The target was a SPOR domain-containing protein from Mesorhizobium, represented by this sequence: MVRQIVIVVVLIQFSGSAFGDTAQYWVAKDAVSKQCEVVTKKPDGTLVIALSKATYKTEAEAKDALKKLPDCK

The starting binder was a nanobody, numbered sequentially along its chain: EVKLVESGGGLVQPGGSLRLSCAASGFNFSIVYMAWYRQTPGKQRDLVADITRGGRINYGDSVKGRFTISRDNTKNTVYLQMNSLKPEDTAVYYCTALGLPDDENEPAKESWGQGTQVTVSS

Folding the sequences together gives this model.
């Protein structure tokens, strides 16, 4: 099961994005379930363990990177 | 390349105690997760206990209250204090660690120790 949290705020006037101009995605492992996941919040090292220091701009890129990890097949 | 060195296994009577140690060595990694698994012949490895670098700990249901996991982040060493041992605790105990390379372009790598035998016999 992949948990995907994407927070996108789109302003009607297109001239102002409310929550920044960068979506960030990480590849991580849940410390309890041991499942690999793509997350939108920097892994905290306690509940969510980073599997790479890299960040990705899109969920698709992060998912592709996750599939390449030997422990996440 | 993280190398795991396990110690502390052996033969003990029921009700006894053992303390396992697992030292992770290697350069250019941060050890973000360590765990103990155990395996009896013909069965899958079962999680005994784990600990993250941030300090979150999980135990398998059958060992809660009897076993205590801890880690020394300065030595990259995890310990498993096993008290009130029972014959069903007899197994090969494996240490595992997840190393996150300093190289930002390389993913985390899982490493396993060779295993240490724990035998609880009257």
């Amino acid at each position: 099961m992949v948990r995907q949290i994407v927070i996108v705020v789109v302003l009607i006037q297109f001239s102002g994005s409310a929550f920044g101009d960068t979506a960030q995605y990480w590849v991580a492992k849940d410390a309890v379930s041991k499942q690999c996941e793509v997350v939108t919040k920097k892994p905290d090292g306690t509940l969510v363990i980073a599997l790479s220091k890299a960040t990705y701009k899109t969920e698709a890129e992060a998912k592709d990177a996750l599939k390449k990890l030997p422990d996440c097949k | 390349e993280v190398k795991l060195v396990e110690s502390g296994g052996g033969l003990v009577q029921p009700g006894g105690s053992l303390r396992l140690s697992c030292a992770a060595s290697g350069f250019n990694f941060s050890i973000v997760y360590m765990a103990w698994y155990r395996q009896t012949p013909g069965k899958q490895r079962d999680l005994v206990a784990d600990i993250t670098r941030g300090g979150r700990i999980n135990y398998g249901d059958s060992v809660k209250g009897r076993f205590t996991i801890s880690r020394d982040n300065t030595k990259n060493t995890v310990y498993l204090q096993m008290n009130s041992l029972k014959p069903e605790d007899t197994a090969v105990y494996y240490c595992t660690a997840l190393g996150l390379p300093d190289d930002e372009n390389e993913p985390a790598k899982e490493s396993w120790g060779q295993g240490t035998q724990v035998t609880v016999s009257s």

All structures and binding outcomes described here were predicted by computation, and none was measured in an assay.

The first round combined Y33L in the binder's CDR1 with R56Y in CDR2. Y33 had rested against target K34 and I49, and R56 against target T46 and L47. With these swaps, the binder was predicted to bind far less strongly than the starting design, which remained the parent, the best design so far. The variant could not be placed reliably on the target, and the loss could not be assigned to either swap.

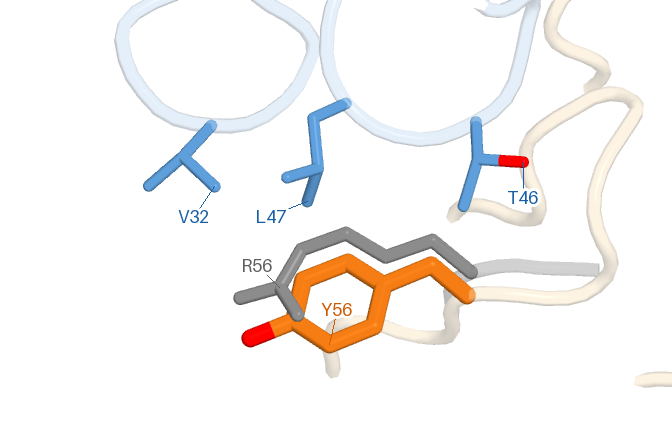
R56Y laid onto the parent's pose, with the old side chain gray, the new one orange and target V32, T46 and L47 blue. Dashes in these pictures mark polar contacts in a single prediction; the description keeps to bonds found in a majority of the models.

The second round made two swaps in CDR3, L100F and E104D. L100 had lain along target L51, S52 and K53, while E104 also touched K53. Predicted binding was far worse than that of the parent, and no clear binding arrangement emerged. Either a bulkier ring or a shorter acid might have spoiled the fit around target K53.

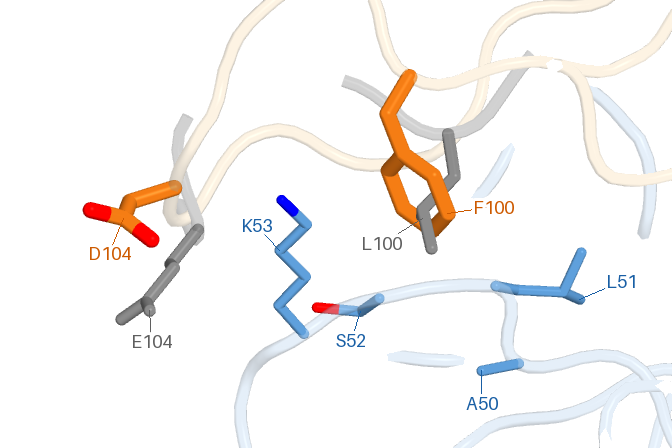
L100F and E104D beside target A50, L51, S52 and K53.

The third round paired D50E with N58Y in CDR2. Binder D50 had formed a salt bridge with target K34, whereas N58 only grazed target A31, V32 and K34. The predicted outcome was a large loss of affinity, with no dependable pose. Glutamate kept the charge, but its extra methylene may have misaligned the salt bridge; alternatively, the tyrosine may have been too large for its site.

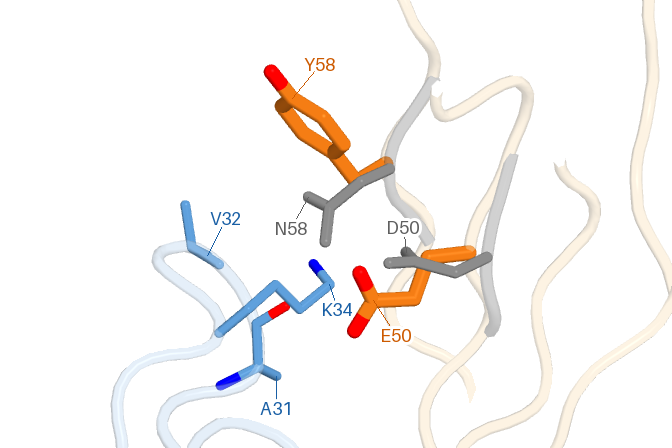
D50E and N58Y laid onto the parent's pose, near target A31, V32 and K34.

The fourth round applied Y33L alone, removing the ring that lay against target K34 and I49. Modelled binding was severely compromised, and the binder's position became uncertain. This swap was therefore sufficient to cause a loss like that of the first round. Leucine, although hydrophobic, probably could not replace the reach and flat face of tyrosine.

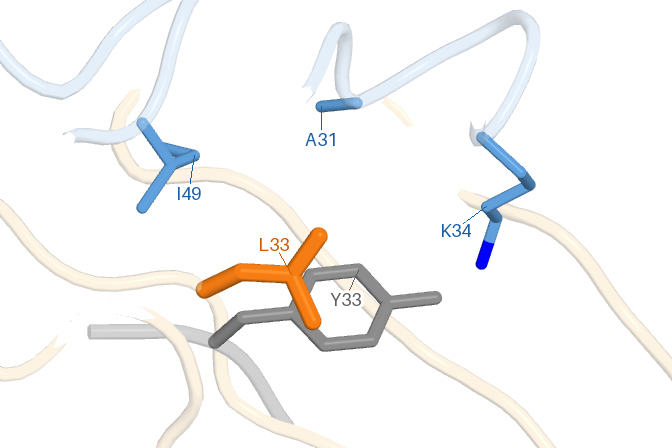
Y33L with target A31, K34 and I49.

In the fifth round, D102N and E104R replaced two CDR3 acids near target K53, which D102 had brushed and E104 had contacted more fully. Predicted engagement of the target waned sharply, leaving no trustworthy pose. Removing two negative charges and adding a positive one plausibly made the loop a poor partner for a lysine, though the swaps were not tested separately.

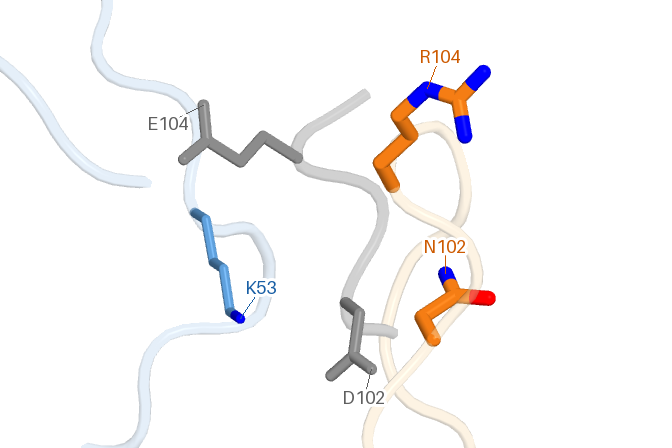
D102N and E104R around target K53.

The sixth round introduced R56Q, where the arginine had leaned on target T46 and L47. Following this swap, the target was expected to be bound better than by the parent, and the variant became the new parent. Glutamine touched the same residues, so the contacts did not explain the gain. One possibility was that shedding a positive charge suited a target surface bearing several lysines.

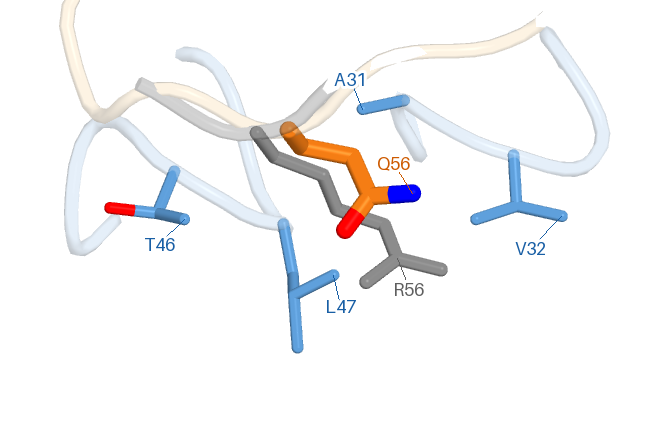
R56Q among target A31, V32, T46 and L47.

The seventh round added L100R and E104T to this parent, in which L100 spanned target A50 through K53 and E104 met K53. The resulting binder was predicted to bind far less strongly and had no well-defined placement. Both swaps made the loop more positive beside target K53, suggesting repulsion, although lost leucine packing could equally have mattered.

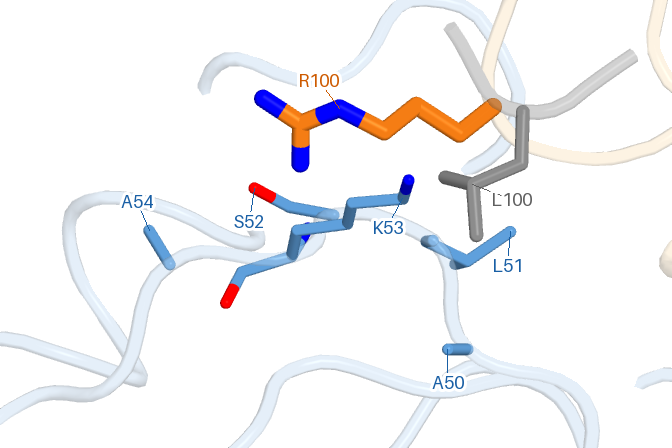
L100R laid onto the parent's pose, alongside target A50 through A54.

The eighth round brought together Q56Y and G99A. Q56 had contacted target T46 and L47, while G99 in CDR3 had no lasting contact with the target. Computed binding was better than that of the parent, and both swaps were carried forward. Y56 kept the earlier contacts and reached target A31 and V32 as well, although binder T52 lost its hydrogen bond to the backbone of target G45. A99 still made no persistent contact. The ring may have covered more nonpolar surface, or alanine may have stiffened CDR3, but neither could be credited alone.

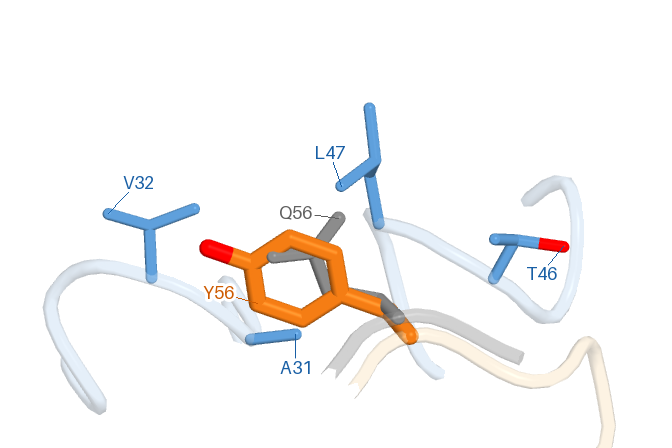
Q56Y with target A31, V32, T46 and L47.

The ninth round tested L100F by itself, at a leucine that now sat against target S52 and K53. A large loss of affinity was predicted, and the complex could not be modelled with confidence. Since phenylalanine was also hydrophobic, this position appeared to depend on the size and shape of leucine.

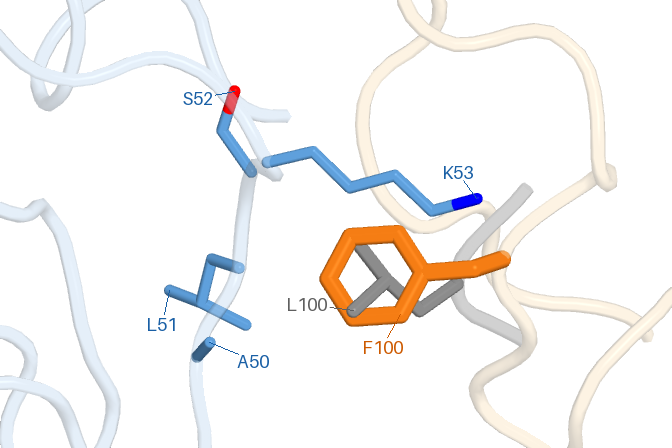
L100F next to target A50, L51, S52 and K53.

The tenth round reversed a charge in CDR3 with E110R. The glutamate had been close to another acid, target D71. Binding was predicted to improve, and this variant took over as the parent. R110 packed against target D71 and formed a salt bridge with it, and binder L98 also came into contact with that aspartate. Turning a repulsion into an attraction probably outweighed the cost of placing arginine near the positive charge of target K29.

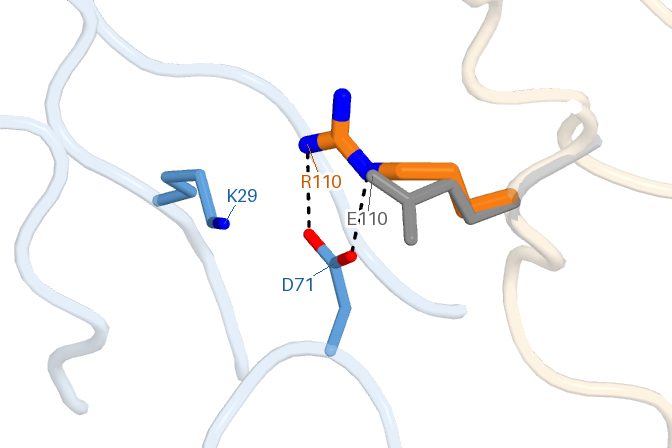
E110R with target K29 and D71.

The eleventh round made the swap N105D at a CDR3 residue with no sustained target contact. Modelled engagement of the target persisted essentially unchanged, and the swap was not kept. D105 likewise found no steady partner, while binder Y33 lost its contact with target K34. The added charge presumably lay too far from the target to matter much.

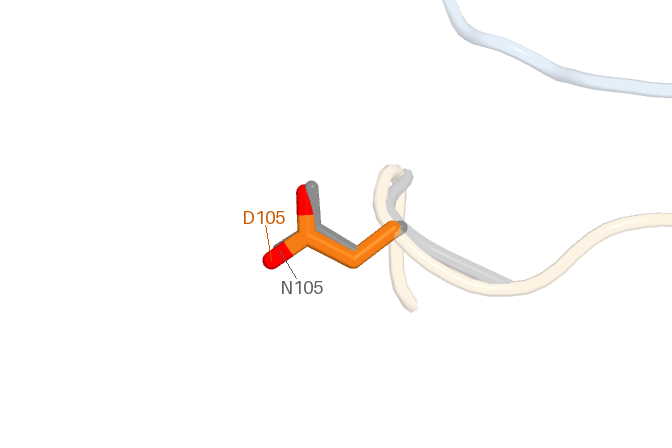
N105D, with no target residue close enough to be drawn.

In the twelfth round, L100K replaced the leucine resting on target S52 and K53. After this swap, the target was expected to be bound far worse than by the parent, and no reliable pose was obtained. Repulsion from target K53 may have contributed, but the similar result with neutral phenylalanine suggested that losing the compact, branched leucine was the common problem.

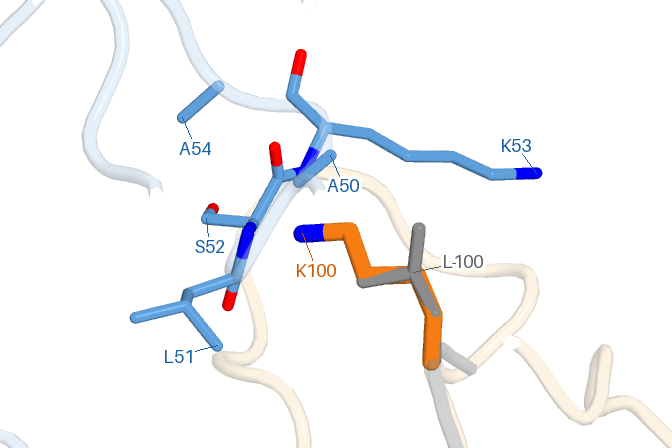
L100K laid onto the parent's pose, beside target A50 through A54.

The thirteenth round introduced G54K in CDR2, where the glycine had shared a backbone-to-backbone hydrogen bond with target G45. The edited binder was predicted to bind less strongly, so the parent stood. K54 preserved that bond, added one to the backbone of target D44, and pressed against target G45 and T46. These extra contacts did not account for the decline, which may have reflected strain in a turn suited to glycine.

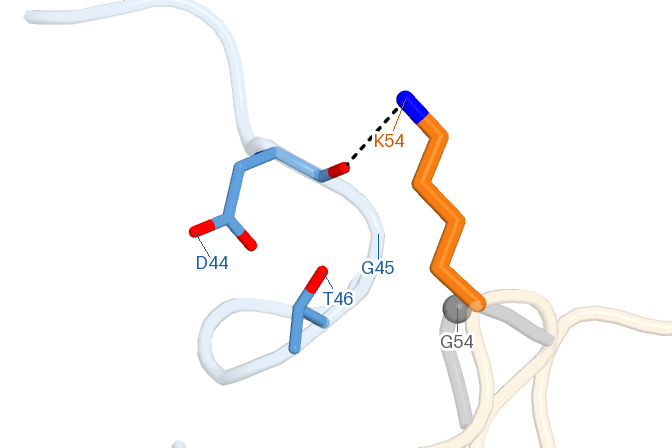
G54K near target D44, G45 and T46.

The fourteenth round combined Y56V with A108M. Y56 had covered target V32, T46 and L47, while A108 in CDR3 had nestled against target L51, their backbones joined by a hydrogen bond. Predicted binding was far worse than that of the parent, with no settled arrangement. Valine may have been too short to cover the patch, or methionine may have pushed the paired backbones apart.

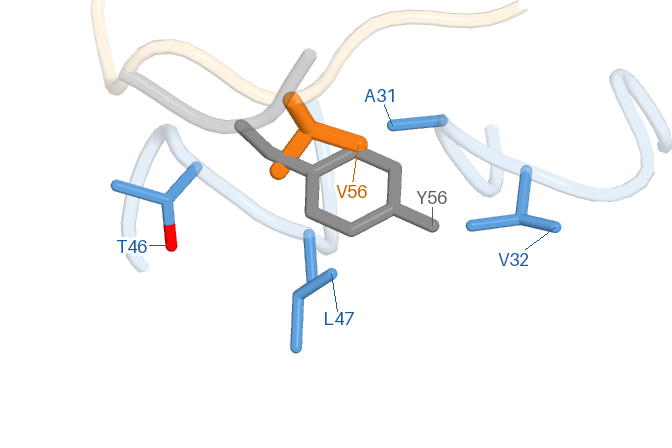
Y56V facing target A31, V32, T46 and L47.

The fifteenth round placed L98H in CDR3, at the leucine that touched target D71. The prediction was a large loss of affinity. H98 formed a hydrogen bond to target D71, and binder Y33 lost contact with target K34, but that contact had also disappeared without penalty in the eleventh round. The contacts thus left the loss unexplained; perhaps a polar ring was costly to bury or supported the loop less well.

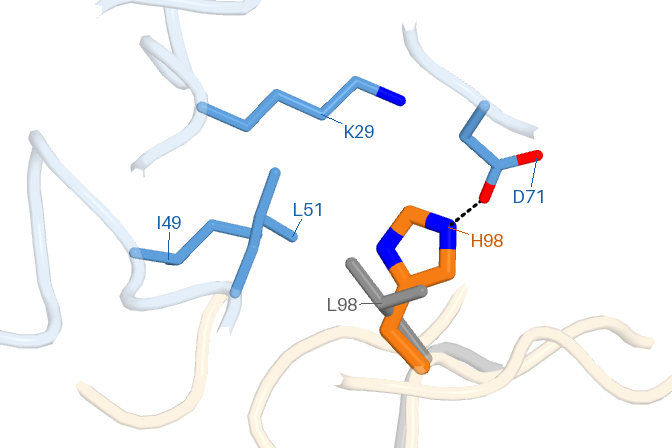
L98H among target K29, I49, L51 and D71.

The sixteenth round tried G54N at the glycine bonded to the backbone of target G45. Computed engagement of the target waned. Like lysine, asparagine retained the bond, gained another to the backbone of target D44, and touched target G45 and T46. A similar decline with a neutral residue argued against charge as the main cause.

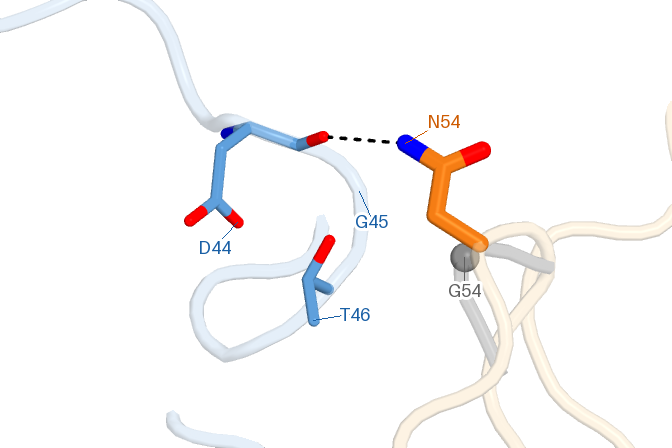
G54N with target D44, G45 and T46.

In the seventeenth round, Y33S exchanged the ring lying on target K34 and I49 for a small polar side chain. Binding was predicted to be badly compromised, and no convincing pose remained. Neither serine's hydroxyl nor leucine's hydrophobic bulk had substituted for tyrosine, which pointed to the large aromatic ring as the likely requirement.

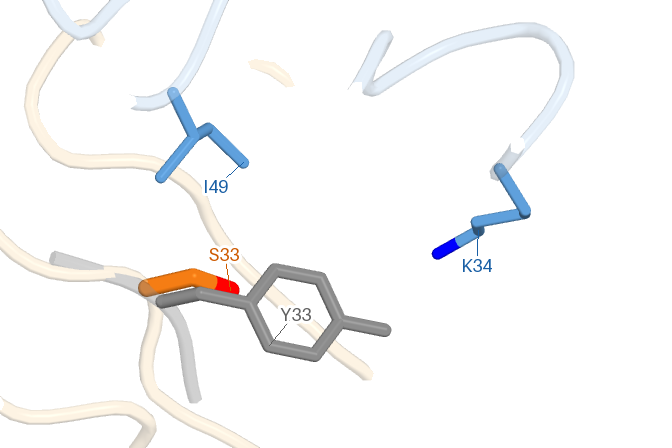
Y33S beside target K34 and I49.

The eighteenth round made the swap G54L, again at the backbone contact with target G45. Following it, the target was expected to be bound worse than by the parent. L54 kept the hydrogen bond and lay against target G45 and T46. Charged, polar and nonpolar replacements had now all fallen short, consistent with a turn that needed glycine's conformational freedom.

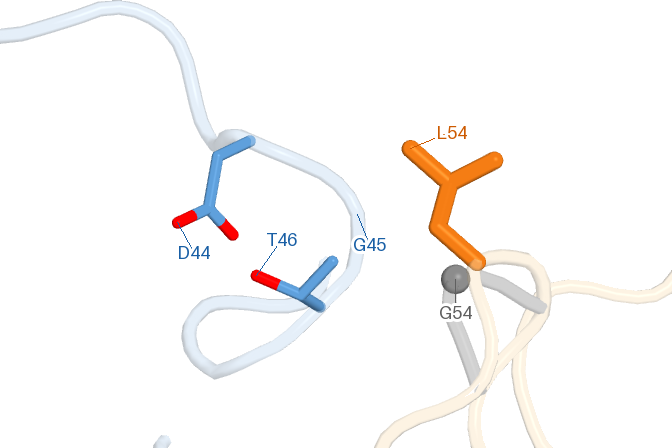
G54L alongside target D44, G45 and T46.

The best design overall was the parent established in the tenth round. It differed from the start by R56Y, G99A and E110R, had a confidently modelled interface, and was predicted to bind far better. Its sequence was: EVKLVESGGGLVQPGGSLRLSCAASGFNFSIVYMAWYRQTPGKQRDLVADITRGGYINYGDSVKGRFTISRDNTKNTVYLQMNSLKPEDTAVYYCTALALPDDENEPAKRSWGQGTQVTVSS

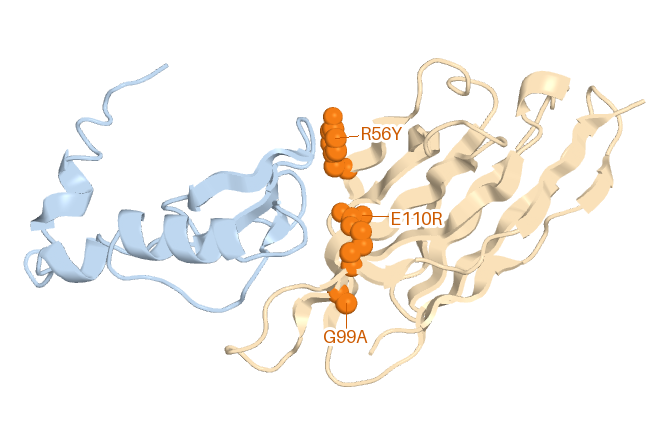
The whole final complex, with the target pale blue, the binder pale orange and the side chains that differ from the start as orange spheres.

Taken together, the predictions favored a binder that covered target I49 with V32, Y33 and T52, and met target K34 with the ring of Y33 and a salt bridge from D50. In CDR2 they favored glycine at position 54, against the backbone of target G45, and an uncharged residue at 56, where the best design spread a tyrosine over target V32, T46 and L47. In CDR3, the favored arrangement set L100 against target S52 and K53, with binder D102 forming a salt bridge to that lysine and E104 lying against it. Binder P107 touched target L69, the small A108 paired with the backbone of target L51, and L98 and the positive R110 met target D71.

The predictions disfavored replacing binder Y33 or L100, even with another hydrophobic residue, putting histidine at 98, or adding a side chain at 54. They also argued against an acid facing target D71 and, less conclusively, against positive charge beside target K53. On this surface, matching shape and charge appeared to count for more than adding contacts.